The target is chemosensory protein CSP2 from Olethreutinae.

Target sequence: MRLLILLSLGLFAGTMAGDIEDMFKVDPEPLLKDQDKWKVLFECLMDRAPCGEYQIVRDTLPKVLASKCEQCTPEQKEKLDNVVKAYLDKYPKDYAEIMNKYFPKPE

Starting nanobody, numbered sequentially along the chain: QWQLVESGGGLVQAGGSLRLSCTASGFTVSNRPAGWYRQTAGNEREWVAFITSRGRTVYADSVKGRFTISRDNAKNTVYLQMNSLKPEDTAVYYCAALLRALLSASWGQGTPVTVSS

Here is the predicted structure of the unmutated complex.
Amino acid sequence: MRLLILLSLGLFAGTMAGDIEDMFKVDPEPLLKDQDKWKVLFECLMDRAPCGEYQIVRDTLPKVLASKCEQCTPEQKEKLDNVVKAYLDKYPKDYAEIMNKYFPKPE
Amino acid sequence: QWQLVESGGGLVQAGGSLRLSCTASGFTVSNRPAGWYRQTAGNEREWVAFITSRGRTVYADSVKGRFTISRDNAKNTVYLQMNSLKPEDTAVYYCAALLRALLSASWGQGTPVTVSS
């Protein structure tokens, strides 16, 4: 009974696969078309502002980057690659800062 | 295996120039975003220059006008031309390229640059 209660409390946290799926529910199109929405996400990822609706991205994206998307489905990898290519082409300076913060450093 | 190898670092006097090279093996850098980063002793790594898959270039304010990033697809190489070097440019310079899915990067081992006054 106590173990089941502890597991129930812990199960309010999503799995890595579920967190990835929830992150993909964030619509990329407003971020590509609205620089103000992009800046909200960017400042959140840089830990300079509250995340609001982008909290799932702030919580999930670092784990995805650290694991090289190994728990992503092939379809999720393709979607993310296309979305990131679009963000990188539109916001290359901001994305370079994100890479510097979150990509693994050389030893 | 996928590797990036930096070269071209060394000792140079202030006002001088160096050209860094970053050659990829095991994968191609054409149509991949790539960049140069640097790390000074006791400080966090900072980005220096970036080139997108479509060839758009961007620079940190501290190097704009002095450094130029470029790519030679035939040689599978990304370059950083560094002109008008200053002592504060002294760092280990790292090349990075984004791999499949743009969620991961391959990093080189770094090439040291020392700019003496």
């Amino acid at each position: 009974m106590r173990l089941l209660i502890l597991l129930s409390l812990g199960l309010f946290a999503g799995t890595m696969a579920g967190d990835i799926e929830d992150m993909f529910k964030v619509d990329p199109e407003p971020l590509l078309k609205d620089q103000d929405k992009w800046k909200v996400l960017f400042e959140c990822l840089m830990d300079r502002a509250p995340c609001g609706e982008y909290q799932i991205v702030r919580d999930t994206l670092p784990k995805v980057l650290a694991s090289k998307c190994e728990q992503c489905t092939p379809e999720q990898k393709e979607k993310l690659d296309n979305v990131v290519k679009a963000y990188l082409d539109k916001y290359p300076k901001d994305y370079a800062e994100i890479m510097n913060k979150y990509f693994p450093k050389p030893e | 295996q996928w590797q990036l190898v930096e070269s071209g670092g060394g000792l140079v006097q202030a006002g001088g120039s160096l050209r860094l090279s970053c050659t990829a093996s095991g994968f191609t850098v054409s149509n991949r975003p790539a960049g140069w980063y640097r790390q000074t002793a006791g400080n966090e790594r900072e980005w220096v220059a970036f080139i997108t898959s479509r060839g758009r270039t961007v620079y940190a304010d501290s190097v704009k006008g002095r450094f130029t990033i470029s790519r030679d697809n035939a040689k599978n190489t990304v370059y950083l031309q560094m002109n008008s070097l200053k002592p504060e440019d002294t760092a280990v310079y790292y090349c990075a390229a984004l791999l499949r899915a743009l969620l991961s990067a391959s990093w080189g081992q770094g090439t040291p640059v020392t700019v003496s006054s």

All structures and effects on binding described here are computed, not measured.

## Candidate 1

Changing Leu103 to Trp in the binder's CDR3 leaves predicted binding about the same. Leucine lies against the target's Cys69 and Leu80, while the indole keeps only Leu80. Binder Arg100 gains a salt bridge to target Glu78, but Ser104 leaves target Lys68, so gains and losses may cancel. The starting design remains the current lead.

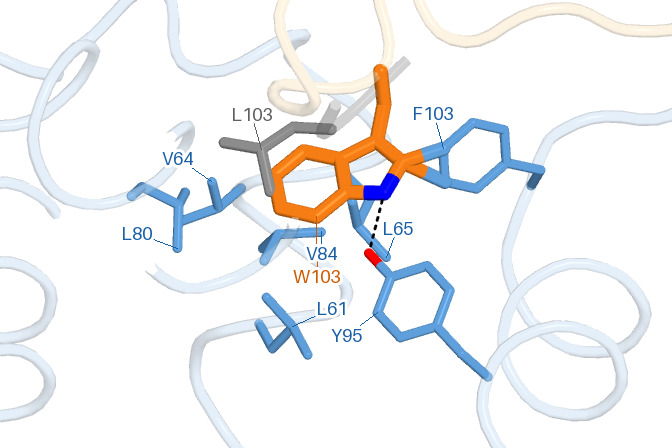
Leu103 to Trp, with the old side chain gray, the new one orange and target residues, including Leu65, Leu80 and Val84, blue. Each close-up shows one of several predicted models, with close polar atoms joined by dashes; the discussion ignores those that don't recur across predictions.

## Candidate 2

Arg100 to Ser, also in CDR3, makes no appreciable difference to predicted binding. Either residue only grazes target Asp81, suggesting that the long, charged side chain contributes little here.

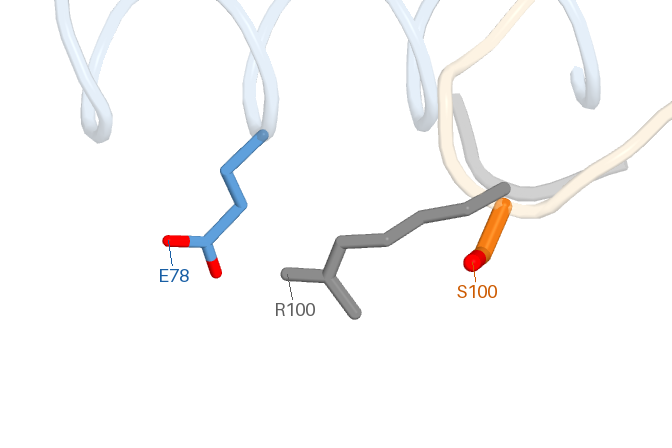
Arg100 to Ser, shown with target Glu78.

## Candidate 3

With Leu103 to Phe, the nanobody is predicted to bind about as tightly as before. The ring keeps target Cys69 and Leu80 and also reaches Lys68, but leucine apparently supplies enough nonpolar surface already.

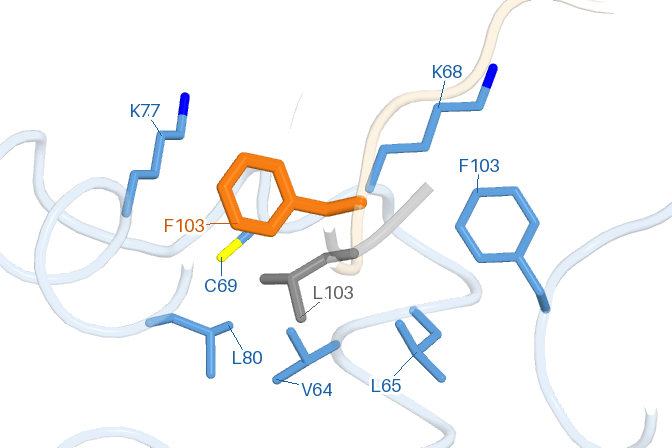
Leu103 to Phe among target residues including Lys68, Cys69 and Leu80.

## Candidate 4

Leu103 to Met is likewise neutral for predicted binding. The flexible side chain trades target Cys69 and Leu80 for Leu65. This position seems to accept hydrophobic residues of several shapes, and leucine stays.

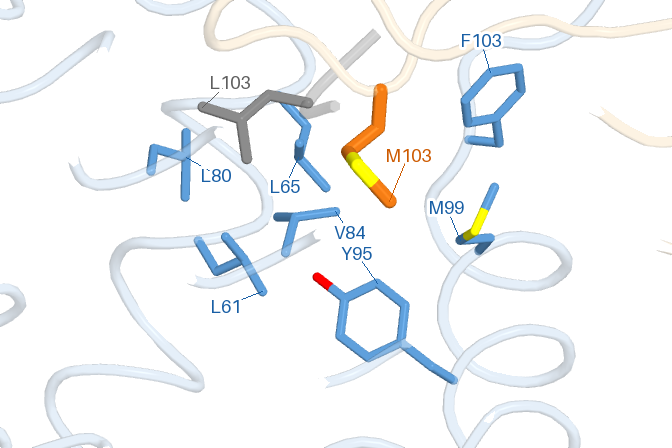
Leu103 to Met, with target Leu65, Leu80 and their neighbors.

## Candidate 5

Two CDR2 mutations, Thr52 to Asn and Val58 to Phe, together leave predicted affinity essentially unchanged. Asparagine hydrogen-bonds to target Asp89, which threonine only brushes, and phenylalanine rests on target Pro92 as valine does. Binder Arg56 loses its hydrogen bond to the Asp89 backbone, perhaps offsetting the new one.

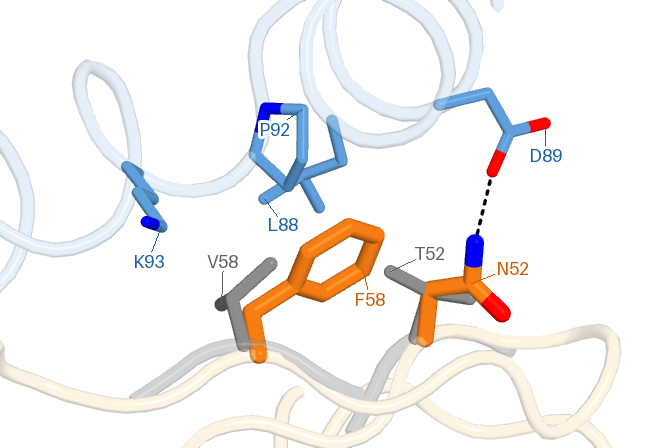
Thr52 to Asn and Val58 to Phe beside target Leu88, Asp89, Pro92 and Lys93.

## Candidate 6

Leu102 to Asp in CDR3 is predicted to bind much like the current lead. Leucine's packing against target Val84 and Lys85 gives way to glancing contacts with Leu65, Cys69 and Lys77. The contacts do not explain why this loss costs so little.

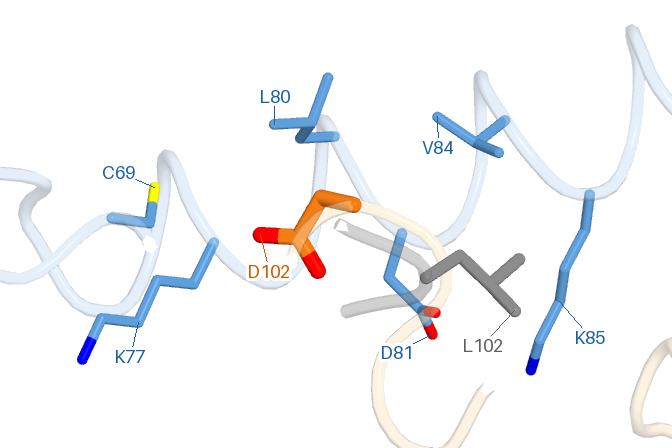
Leu102 to Asp, with target residues including Lys77, Val84 and Lys85.

## Candidate 7

Pairing Arg54 to Trp in CDR2 with Ser104 to Gly in CDR3 has no clear effect on predicted binding. Tryptophan still leans on target Asp89 but cannot keep arginine's salt bridge, and glycine gives up target Lys68. A new backbone hydrogen bond from binder Ser53 to Asp89 may partly compensate.

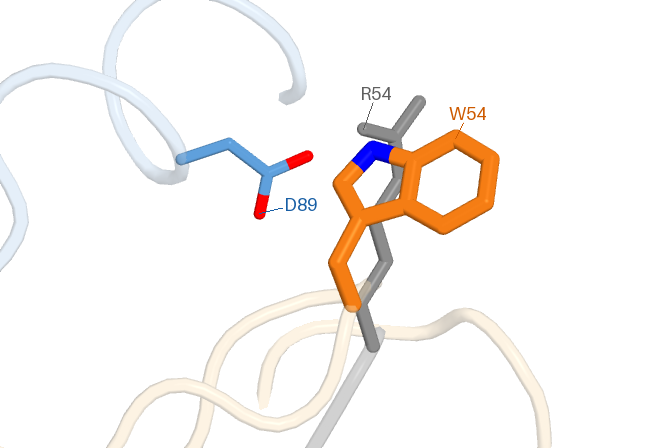
Arg54 to Trp next to target Asp89.

## Candidate 8

Predicted affinity holds steady with Ala101 to Val in CDR3. Valine preserves the packing and backbone hydrogen bond with target Asp81, and its extra methyl groups reach Val84, apparently too small a gain to matter. The starting design is still the current lead.

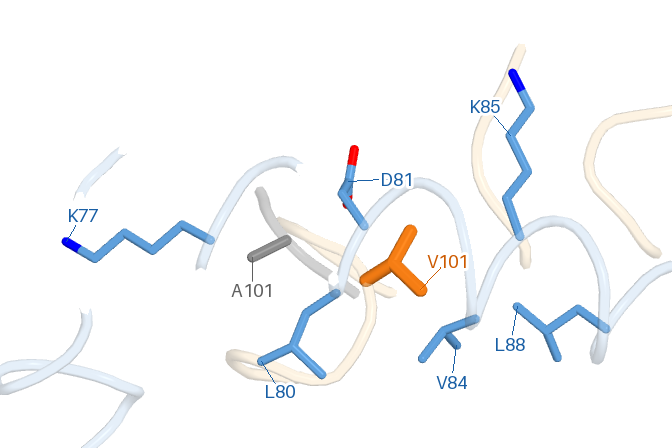
Ala101 to Val, with target Asp81, Val84 and surrounding residues.

## Candidate 9

With Ser104 to Glu in CDR3, the nanobody is predicted to bind more tightly. Serine sits against target Lys68, whereas glutamate only skims target Lys68 and Phe103, so direct packing does not explain the gain. The acid may suit the nearby lysine's positive charge. The framework also engages the target's C-terminal tail further: binder Arg45 gains a backbone hydrogen bond to Lys105 and contact with Pro106, and binder Trp107 meets Lys105. This becomes the current lead.

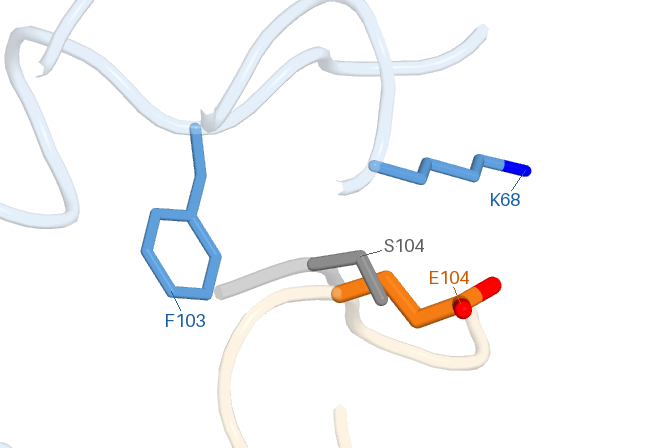
Ser104 to Glu, shown with target Lys68 and Phe103.

## Candidate 10

In CDR1, Pro33 to Leu leaves predicted binding where it is. Leucine retains proline's contact with target Leu88 and adds Met99. Although the chemistry suits this nonpolar patch, the added contact brings no evident benefit, and proline stays.

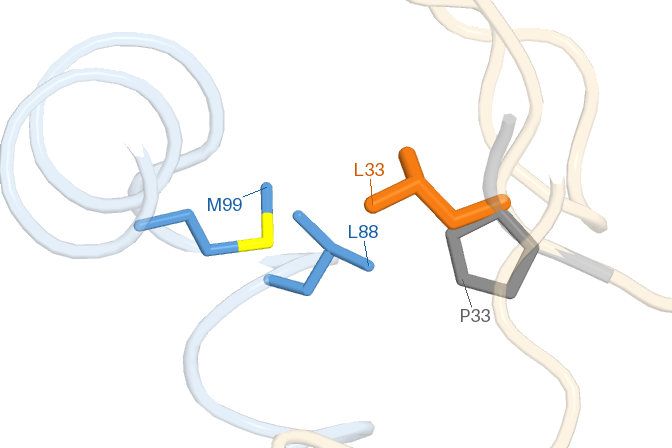
Pro33 to Leu beside target Leu88 and Met99.

## Candidate 11

Combining Val58 to Thr in CDR2 with Ala105 to Phe in CDR3 gives a candidate predicted to bind more weakly. Threonine keeps target Pro92 and Lys93 but puts a hydroxyl where a methyl was. Phenylalanine presses on target Phe103, which alanine scarcely reaches. Binder Arg45 shifts its hydrogen bonding from target Lys105 to Asn100, and binder Trp107 loses Lys105. Either polarity or bulk could be responsible, and neither mutation is kept.

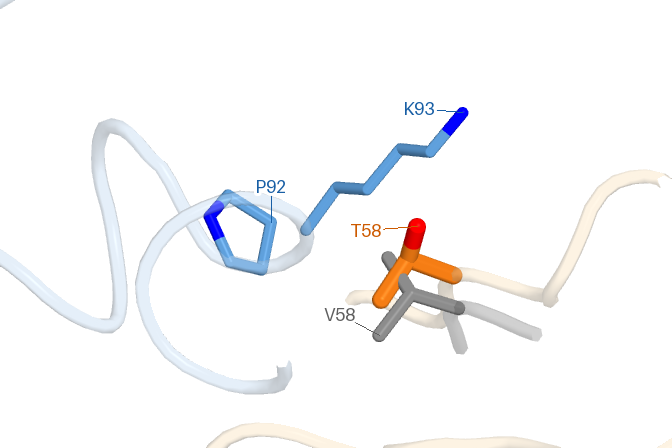
Val58 to Thr beside target Pro92 and Lys93.

## Candidate 12

Thr52 to Tyr in CDR2 comes with Leu102 to His in CDR3, and the pair is predicted to bind more weakly. Tyrosine keeps target Leu88 and adds packing on Pro92 and a hydrogen bond to its backbone, but binder Phe50 loses Leu88, possibly through crowding. Histidine gives up target Val84 and only grazes Asp81. Since aspartate at 102 was tolerated earlier, polarity there is a doubtful explanation, and neither mutation is isolated. Both are dropped.

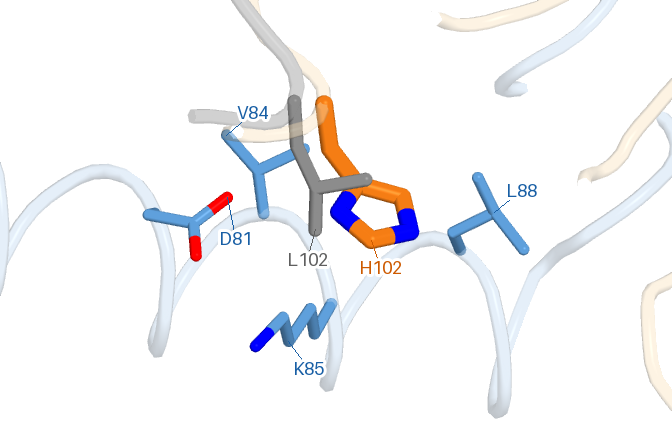
Leu102 to His, with target Asp81, Val84, Lys85 and Leu88.

## Candidate 13

Ser53 to Trp in CDR2 is predicted to bind about as well as the current lead. Serine hardly reaches target Asp89, while the indole spreads across Lys85, Leu88 and Asp89. Covering this largely charged surface may offer little reward.

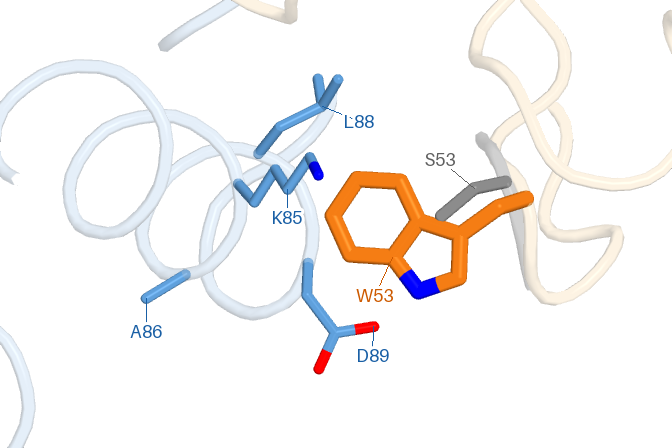
Ser53 to Trp, with target Lys85, Ala86, Leu88 and Asp89.

## Candidate 14

Ser53 to Gly in CDR2 and Leu102 to Phe in CDR3 yield a design predicted to bind more tightly. Glycine gives up serine's faint contact with target Asp89. Where leucine meets only target Val84, phenylalanine nestles among Leu65, Cys69, Leu80, Asp81 and Val84, a mostly nonpolar site suited to an aromatic ring. Binder Phe50, Leu98 and Ala101 also pick up target Tyr95. The ring is a plausible cause, but glycine's backbone freedom could contribute. Both mutations join Glu104 in the current lead.

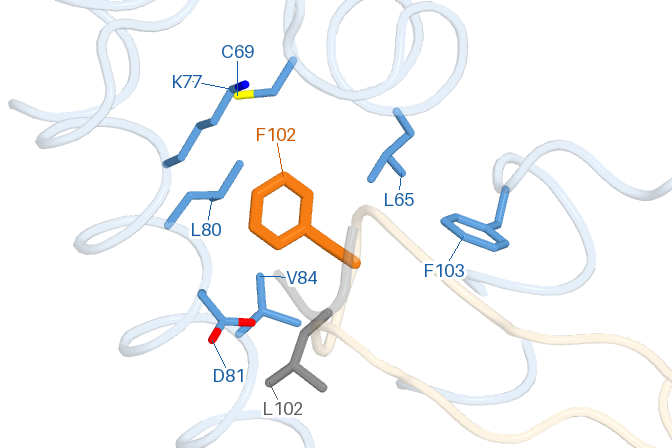
Leu102 to Phe among target residues including Leu65, Cys69, Leu80 and Val84.

## Candidate 15

After Ala101 to Ser in CDR3, the nanobody is predicted to bind more tightly. Alanine makes backbone hydrogen bonds to target Asp81 and Tyr95 and touches Val84 and Lys85, whereas serine merely brushes Lys77 and Asp81.

The pose shifts, however. Binder Phe102 takes over those backbone bonds and lies against target Lys85 and Leu88, while binder Leu103 occupies the ring's former site. In the framework, Tyr37 and Arg45 gain hydrogen bonds to target Ala96 and Asn100, respectively, though Arg45 loses its bond to target Lys105. The benefit probably comes from this rearrangement, and Ser101 is carried forward.

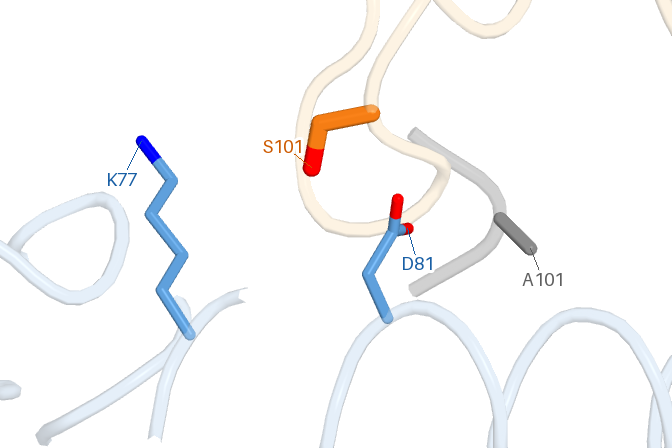
Ala101 to Ser near target Lys77 and Asp81, with the old binder laid onto the new pose.

## Candidate 16

With Phe50 to Glu in CDR2, the design is predicted to bind far more weakly. Phenylalanine spans target Leu88, Ala96 and Met99, while glutamate keeps only Ala96. Binder Thr52 also loses target Leu88, binder Leu98 loses target Tyr95, and the framework's Tyr37 hydrogen bond disappears. Replacing a ring with a charge on this hydrophobic surface probably sacrifices packing and adds a desolvation cost. Phe50 stays.

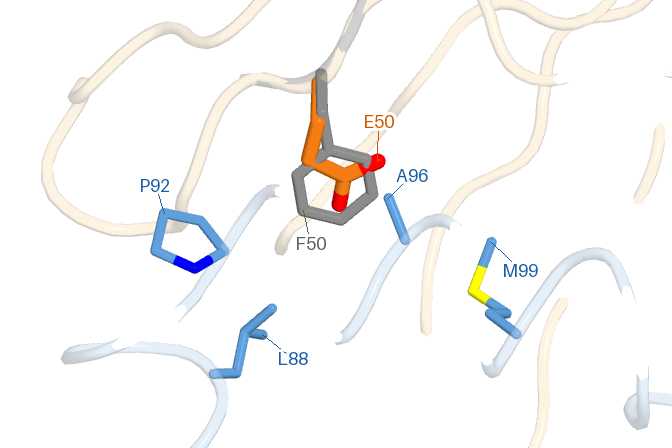
Phe50 to Glu, with target Leu88, Pro92, Ala96 and Met99.

## The final design and the target's preferences

Candidate 15 is the best overall. It carries Ser53 to Gly, Ala101 to Ser, Leu102 to Phe and Ser104 to Glu, and is predicted to bind far more tightly than the start, with a confidently modelled interface.

Final sequence: QWQLVESGGGLVQAGGSLRLSCTASGFTVSNRPAGWYRQTAGNEREWVAFITGRGRTVYADSVKGRFTISRDNAKNTVYLQMNSLKPEDTAVYYCAALLRSFLEASWGQGTPVTVSS

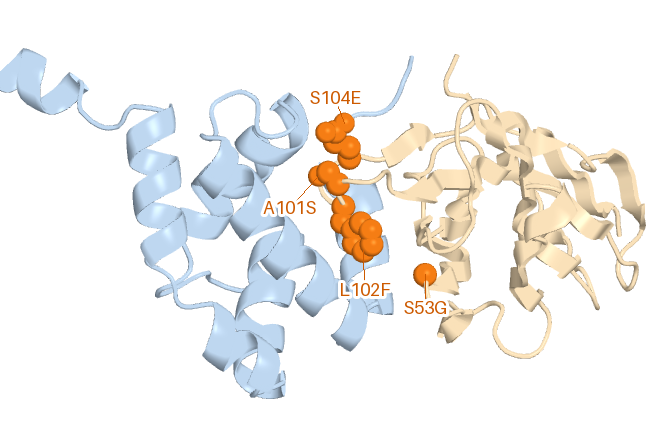
The final complex, with the target pale blue, the binder pale orange and side chains that differ from the start as orange spheres.

The predictions favor a binder that covers two hydrophobic patches. The target's Leu88, Tyr95, Ala96 and Met99 are met by an aromatic at binder position 50, supported by Pro33, Thr52 and Leu98. The target's Leu65, Cys69, Leu80 and Val84 take a nonpolar CDR3 side chain, here Leu103. Around it, the favored loop has a small polar residue at 101, an aromatic at 102 (tested only alongside Gly53) and an acid at 104, which forms a salt bridge with target Lys77 in the final pose. Framework Tyr37, Arg45 and Trp107 extend the interface from target Ala96 to the tail.

Above all, the predictions argue against an acid at binder position 50, and also against Thr58 with Phe105 or Tyr52 with His102. Extra bulk alone at 33, 53, 101 or 103 brings no predicted gain in binding, even where it adds contacts.